# Mutating an antibody Fv against an ArnR1-like winged helix domain

The target was an ArnR1-like winged helix-turn-helix domain-containing protein from a Candidatus Verstraetearchaeota archaeon.

Target sequence, possibly a single domain: MAEESEDVKKAIEYLNEYWSVGILRFFSDLKMMGVSDPKAVLRALVEKGYVELTSSGVVNATDKLPKVKKAKTLADLLGF

Starting Fv, numbered sequentially along each chain: VH: QVQLKESGPGLVAPSQSLSITCTVSGFSLTDYAVNWVRQPPGKGLEWLGMIWSDGSTGYNSALKSRLSISKDNSKSQVFLKMNSLHTDDTARYYCAREQYYAMDYWGQGTTLTVSS VL: DIQMTQSPASLSASVGETVTITCRASGNGSYFLAWYQQKQGKSPQLLVYYALLLRDGVPSRFSGSGSGTQYSLKINSLQPEDFGSYYCQHSEGSTRTFGGGTKLEIK

This is the structural model for those sequences.
């Protein structure tokens, strides 16, 4: 697995919550999350096979998208 | 390494048929579609047709009565056949792999001259 | 089949200038649009796919844009190696269509 930038990780987290999103909304939301170059992020996701784009401009997550959620830390599990 | 290479007859008489073979390496024809594109001397690119991984085909509607595309997956070869050649069919013929609805790797092309 | 009207057919510009090449689809547009560069005597090379995304290794001075039926390739700060011909290519269903091409000449 290739190492992924912080901006790509933000997009993966987003897509774990929203499986399907229009490309313009995706770019706008990524910018609001602090991503400076949403096109470069989309390219990385496409080339890793994590998303597909439809002809009408819908970004769809694939089953190759890494499952990333805020996992409980060991401290959380132990009752900190 | 992805590579495509076209091989054809070079010179053909009018009214005859053309057969060109595209030999591919570095990818499987069961995973990718392949396009055929031609370019007459000094002119632009003209899409001829394509064959998908499942063997289905699509053709340029203006040429489809004269075209046939097929493949042999085990030999990594794609075939273009064109009937009833005219001098206007003189061109460089390319095969190209498709990914993301774009032609990401191209062969060097082979020249066909149709002349009496 | 969808027809692609590419403009201009030819263009002269100086090194350092910015140029824009456009393609217009005769029917409904699609994000399944690509841009190619072809240098004299060479095979075409893919620059942009999905209308917007630069192929790996393509200089960032190239950019694709557009929506609906109109799409553009922009080249910022032209370099001597950018001269050649440029083509758009649209995909719809089982059909692919090239634009007529733009010959870019560097002054």
């Amino acid at each position: 697995m290739a190492e992924e930038s912080e901006d790509v990780k933000k997009a993966i987290e987003y897509l774990n919550e929203y499986w399907s999103v229009g490309i313009l909304r995706f770019f706008s939301d990524l910018k609001m999350m602090g991503v400076s170059d949403p096109k470069a992020v989309l390219r990385a996701l496409v080339e890793k096979g994590y998303v597909e784009l439809t002809s009408s401009g819908v970004v769809n997550a694939t089953d190759k998208l890494p499952k990333v959620k805020k996992a409980k830390t060991l401290a959380d599990l132990l009752g900190f | 390494q992805v590579q495509l290479k076209e091989s054809g007859p070079g010179l053909v008489a009018p009214s005859q048929s053309l057969s060109i073979t595209c030999t591919v390496s570095g990818f499987s024809l069961t995973d990718y579609a392949v396009n055929w594109v031609r370019q007459p001397p000094g002119k632009g690119l003209e899409w001829l047709g394509m064959i998908w991984s499942d063997g289905s085909t699509g053709y340029n509607s203006a040429l489809k009565s004269r075209l046939s595309i097929s493949k042999d997956n085990s030999k990594s070869q794609v075939f273009l056949k064109m009937n009833s050649l005219h001098t206007d069919d003189t061109a460089r013929y390319y095969c190209a792999r498709e990914q993301y609805y774009a032609m990401d790797y191209w062969g060097q092309g082979t020249t066909l001259t149709v002349s009496s | 089949d969808i027809q692609m009207t590419q403009s201009p057919a030819s263009l002269s510009a100086s090194v350092g200038e910015t140029v824009t090449i456009t393609c217009r689809a005769s029917g409904n547009g699609s994000y399944f649009l690509a841009w190619y560069q072809q240098k004299q005597g060479k095979s075409p090379q893919l620059l942009v796919y999905y209308a917007l995304l630069l192929r790996d290794g393509v200089p960032s001075r190239f950019s694709g844009s557009g929506s609906g039926t109109q799409y553009s390739l922009k080249i910022n700060s032209l370099q001597p190696e950018d001269f050649g011909s440029y083509y758009c290519q649209h995909s719809e269903g089982s059909t692919r269509t090239f634009g007529g091409g733009t010959k870019l000449e560097i002054k």

All structures and binding outcomes here came from computation, and none was checked by experiment.

## CDR-H3 and the light-chain contacts

The first mutant combined VH Y100V in CDR-H3 with VL F32S in CDR-L1, and predicted binding was much weaker than for the starting design. VH Y100 had rested on the target's helical V46 and hydrogen-bonded to its backbone, whereas valine touched target L53 instead. VL S32 kept the phenylalanine's contact with target S55 but lost T54. VH Y101 picked up target T54 and S55, while VL Y31 lost much of its packing. Removing both rings apparently rearranged the interface.

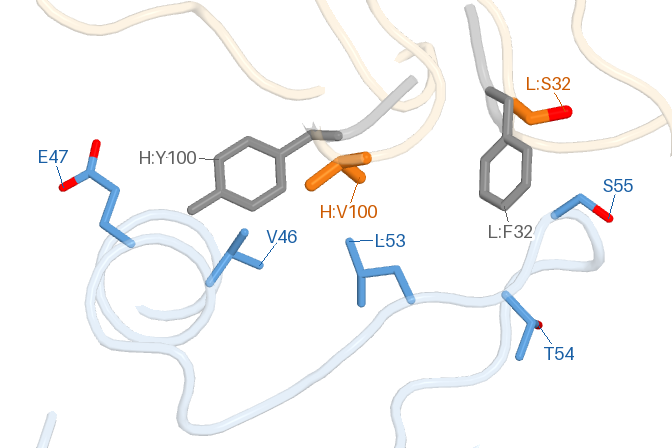
VH Y100V and VL F32S near target V46, L53, T54 and S55, with old side chains gray, new ones orange and target residues blue. Each close-up shows one of several predicted models, with close polar atoms joined by dashes; the text goes by what most predictions agree on, which may be fewer bonds.

VL Y31F with VL L53F, in CDR-L2, was expected to hurt. VL F31 still packed against target I23, L53 and G57 and kept its backbone hydrogen bond to S55, but no longer packed on the S55 and S56 loop. VL F53 added target K39 to the leucine's contacts with L42 and R43, and VH Y100 lost its hydrogen bond. Either the missing hydroxyl or the extra bulk could have been responsible.

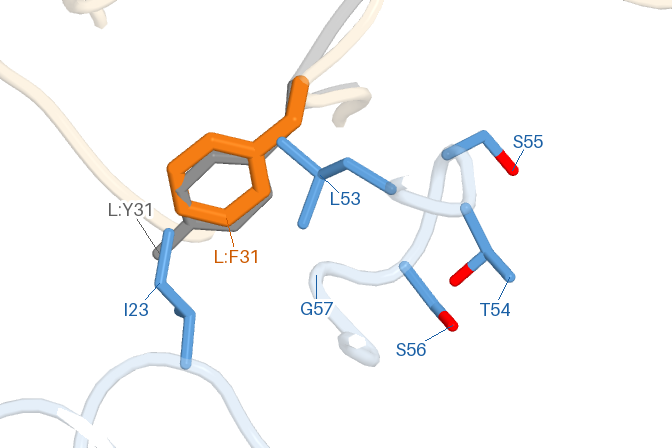
VL Y31F beside target I23, L53, S55, S56 and G57.

With VL Y31N and VL L52D, the modelled interaction got far weaker, and no reliable binding pose emerged. VL L52, in CDR-L2, had lain against target F27 and K39. Aspartate might seem a good partner for that lysine, but both mutations put small polar groups against greasy surfaces, probably a poor trade.

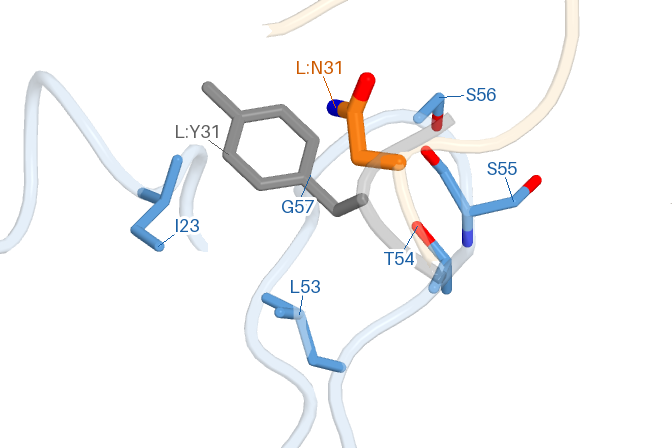
VL Y31N overlaid on the earlier pose, near target I23, L53 and S55.

VH Y100S alone was predicted to be very harmful. Serine only grazed target V46 and made no hydrogen bond to its backbone. A new contact between VL F32 and target L53 did not compensate. This single mutation suggested that VH 100 needed a large side chain to reach the helix.

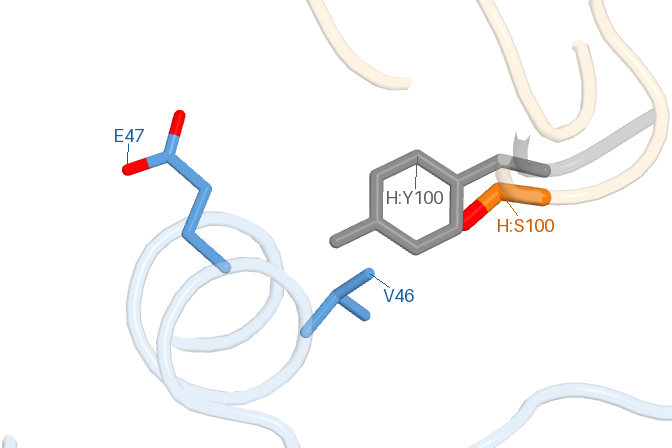
VH Y100S beside target V46 and E47.

Pairing VH Y100P with VL L52F also made predicted binding much weaker, leaving the placement of the Fv uncertain. Proline removed the ring that had covered target V46 and may have distorted CDR-H3. Phenylalanine might have crowded target F27 and K39, but its effect could not be separated.

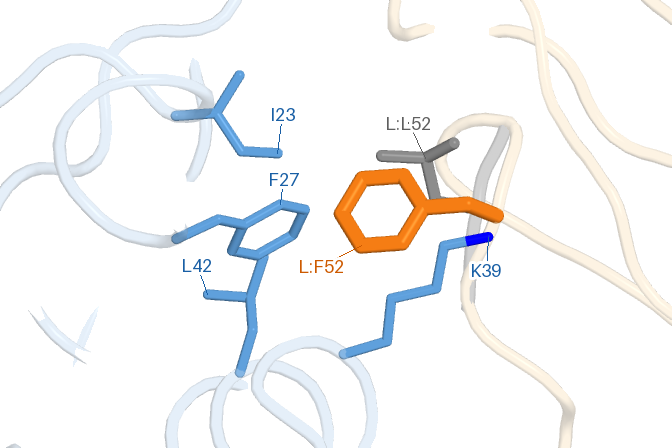
VL L52F superimposed on the earlier pose, near target F27 and K39.

VL S30Y plus VL L53M was expected to hurt badly, and gave no trustworthy complex. VL S30, in CDR-L1, had only brushed target S55, while VL L53 had packed against target L42 and R43. A bulky tyrosine may not have fitted, or flexible methionine may have filled the leucine's place poorly.

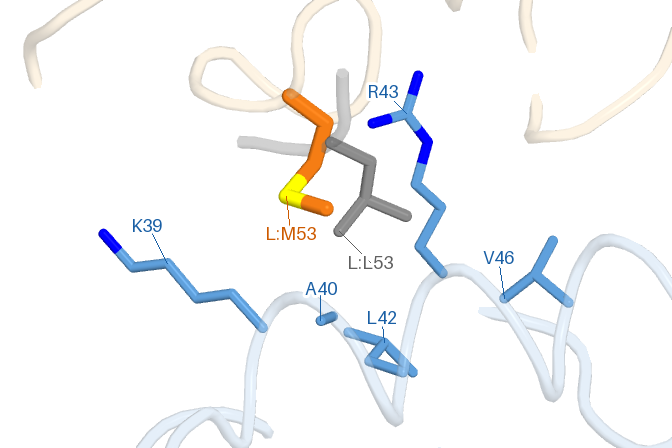
VL L53M near target K39, L42, R43 and V46.

The single mutation VL Y31A made the modelled interaction far weaker, with no dependable pose. The tyrosine had spanned target I23, L53 and the turn from S55 to G57. Alanine could in principle still make the backbone hydrogen bond to S55, so the ring's broad packing was probably what mattered.

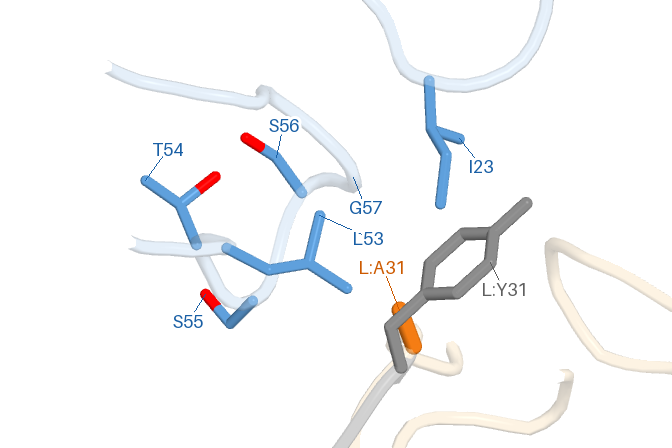
VL Y31A near target I23, L53 and S55 to G57.

VL Y49F, in the framework, together with VL L52Y was predicted to be strongly harmful. Phenylalanine lacked the hydroxyl needed for the hydrogen bond from VL Y49 to target E47, and tyrosine added bulk beside target F27 and K39. Without a credible pose, neither explanation could be singled out.

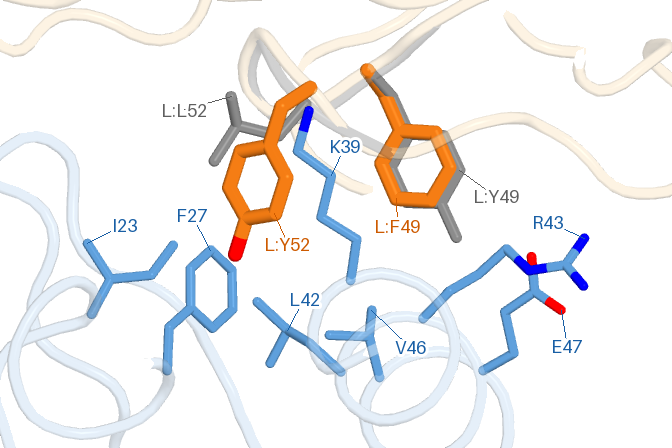
VL L52Y and VL Y49F laid over the earlier pose, near target F27, K39 and E47.

## Around the target's strands and S55 loop

VH Y100F with VL F32H gave stronger predicted binding. VH F100 gave up the hydrogen bond to target V46 but still packed there and also reached E47, so the hydroxyl looked dispensable in this combination. VL H32 kept the packing on target T54 and S55 and added hydrogen bonds to the backbone of L53 and S55. A flat ring with polar nitrogens plausibly suited this exposed backbone, although neither mutation was tested alone. Both were carried forward in the current lead.

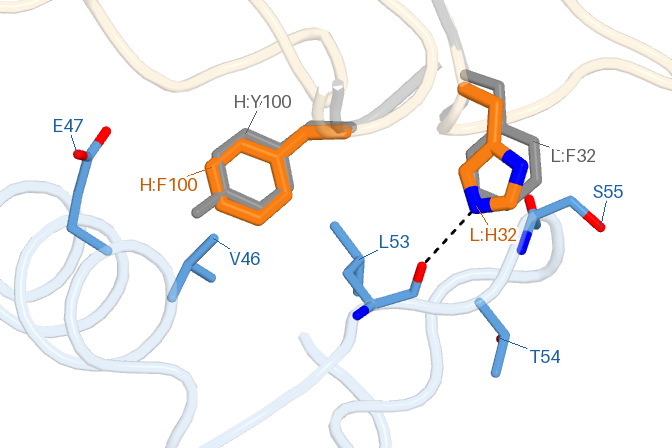
VL F32H and VH Y100F with target V46, E47, L53, T54 and S55.

On that background, VL Y31L with VL Y49R was expected to hurt severely, and the Fv found no convincing pose. Leucine was hydrophobic but lacked the flat face that had stretched from target I23 to G57. Arginine could in principle have paired with target E47, as the tyrosine's hydroxyl had, but there was no evidence that it did.

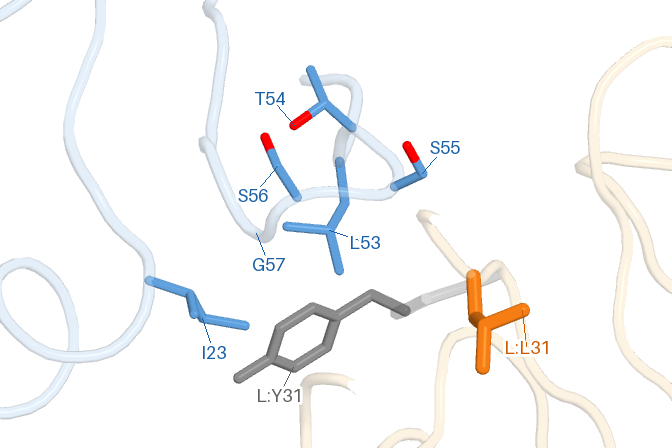
VL Y31L overlaid on the earlier pose, beside target I23, L53 and G57.

Predicted binding was also far weaker for VL Y31R with VL L52P, again without a reliable pose. Arginine brought a charge to the hydrophobic patch at target I23 and L53. Proline removed the leucine that had met target F27 and may have strained CDR-L2.

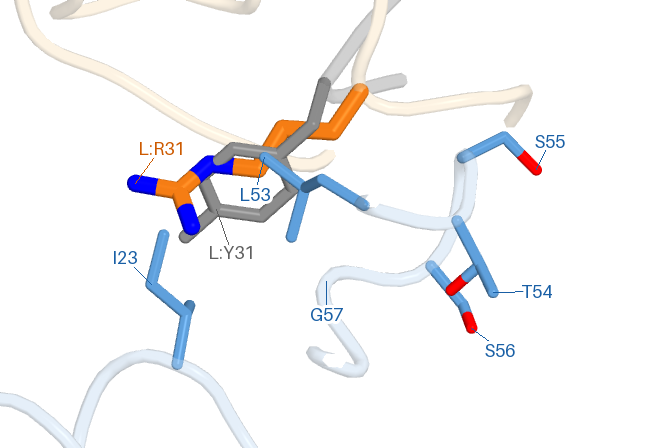
VL Y31R placed on the earlier pose, near target I23, L53 and S55.

When VL S30L accompanied VL Y31R, the modelled interaction got much weaker than the current lead's, and the pose was unresolved. Serine had contributed little contact at target S55, so losing the neighbouring tyrosine was the likelier cause, though leucine may have added to it.

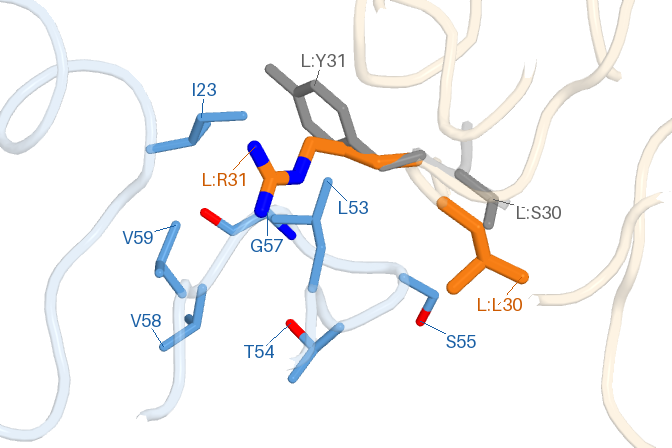
VL Y31R and VL S30L superimposed on the earlier pose, near target I23, L53, S55 and G57.

## CDR-H3 and CDR-L2 near the R43 and E47 helix

VH A102S, in CDR-H3, was predicted to be harmless, with essentially no change. Neither alanine nor serine made a consistent target contact, so the added hydroxyl presumably had nothing to engage. It was not kept.

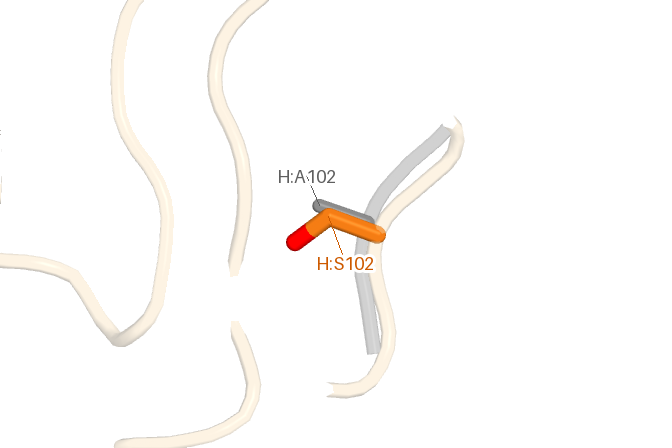
VH A102S, with no target residue close enough to be drawn.

VL D56Y, in CDR-L2, was expected to help. The aspartate had formed a salt bridge with target R43 in the starting design, but scarcely reached it in the current lead. Tyrosine packed against both R43 and E47, one helical turn apart. Its ring probably suited their long side chains, and removing a negative charge near E47 may also have contributed. This mutant became the current lead.

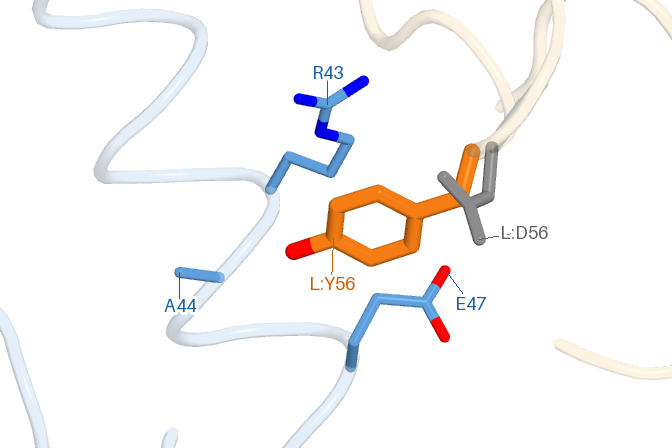
VL D56Y beside target R43, A44 and E47.

Combining VL H32S with the reversion VL Y56D was predicted to be very harmful. Serine touched only target S55, losing the histidine's backbone hydrogen bonds and its T54 contact, and aspartate made no steady contact. VH F100 lost target E47, and VL Y31 lost packing on target L53 and S55. New contacts from VH Y101 and VL Y49 did not make up for this. The shift of VH Y101 onto target T54 and S55 echoed the first mutant, which also had serine at VL 32.

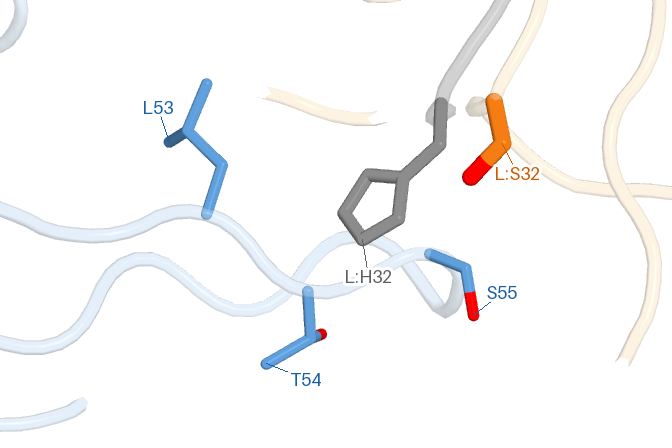
VL H32S near target L53, T54 and S55.

With VH D104R in CDR-H3 and VL S30T, the modelled interaction got stronger. VH D104 had made no lasting contact, whereas arginine formed a salt bridge with target E47. Threonine, like serine, only skimmed target S55, and VL Y31 lost its packing on that residue. The salt bridge was the more plausible source of the gain, but it was not isolated. Both mutations joined the current lead.

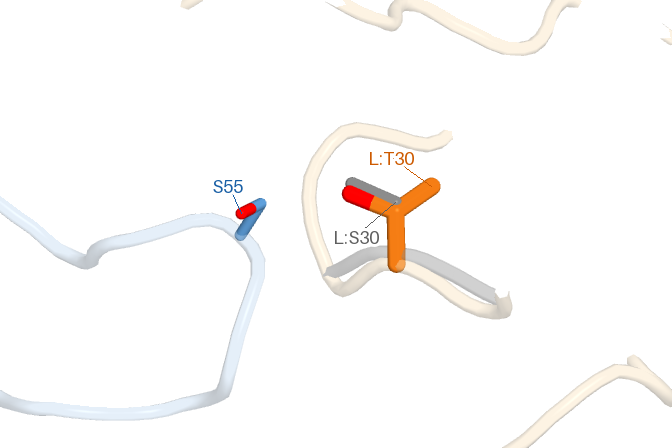
VL S30T beside target S55.

VH F100G with VL L54E, in CDR-L2, gave weaker predicted binding. Glycine lost the packing on target V46 and E47. VL E54 kept its backbone hydrogen bond to target R43 and added salt bridges to K39 and R43, while VL L52 lost target F27 and gained a backbone hydrogen bond to K39. The new polar contacts apparently did not repay the lost packing, though the glutamate's own effect remained unknown. Neither mutation was kept.

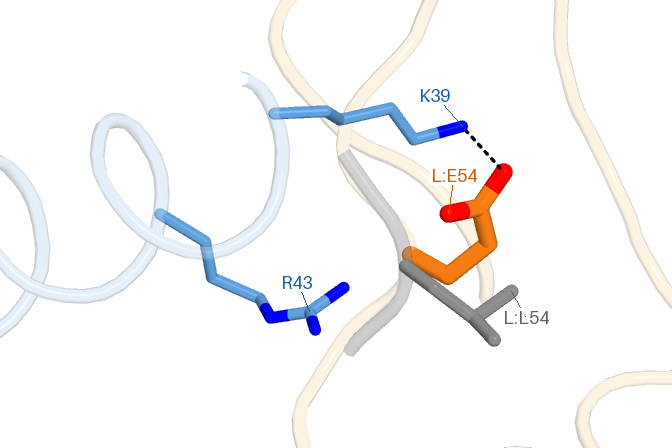
VL L54E with target K39 and R43.

## The whole interface

The best design carried VH Y100F and D104R with VL S30T, F32H and D56Y. Its predicted binding was much stronger than the starting design's, and its interface was modelled with confidence.

Final sequence: VH: QVQLKESGPGLVAPSQSLSITCTVSGFSLTDYAVNWVRQPPGKGLEWLGMIWSDGSTGYNSALKSRLSISKDNSKSQVFLKMNSLHTDDTARYYCAREQFYAMRYWGQGTTLTVSS VL: DIQMTQSPASLSASVGETVTITCRASGNGTYHLAWYQQKQGKSPQLLVYYALLLRYGVPSRFSGSGSGTQYSLKINSLQPEDFGSYYCQHSEGSTRTFGGGTKLEIK

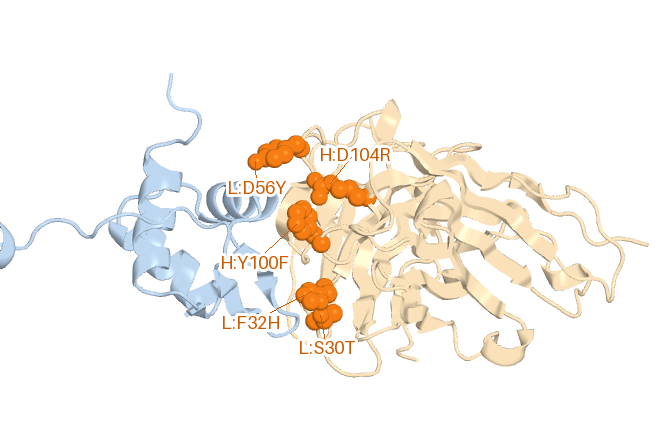
The final complex, with the target pale blue, the Fv pale orange and the side chains that differ from the start as orange spheres.

At the target's strands and S55 loop, the predictions favored tyrosine at VL 31, covering target I23, L53, S56 and G57. Every mutant that replaced it had weaker predicted binding, and only the one with phenylalanine retained a reliable pose. Next door, they favored a ring at VL 32, with histidine able to both pack and hydrogen-bond to the target backbone. VL Y50, never mutated, linked target L53 to V46.

Along the helix, they favored an aromatic ring at VH 100 over target V46, tyrosine at VL 56 across R43 and E47, and partners for E47 in VH R104 and VL Y49. Leucines at VL 52 and 53 covered target F27, K39, L42, R43 and V46, and the VL 54 backbone held R43. VL 49, 52 and 53 were only changed alongside other positions, so the case for keeping them was less direct.

Above all, the predictions argued against shrinking the rings at VL 31, VL 32 and VH 100, or putting charges against the hydrophobic patches. An added salt bridge accompanied a predicted gain when those rings stayed in place, and a predicted loss when one was removed.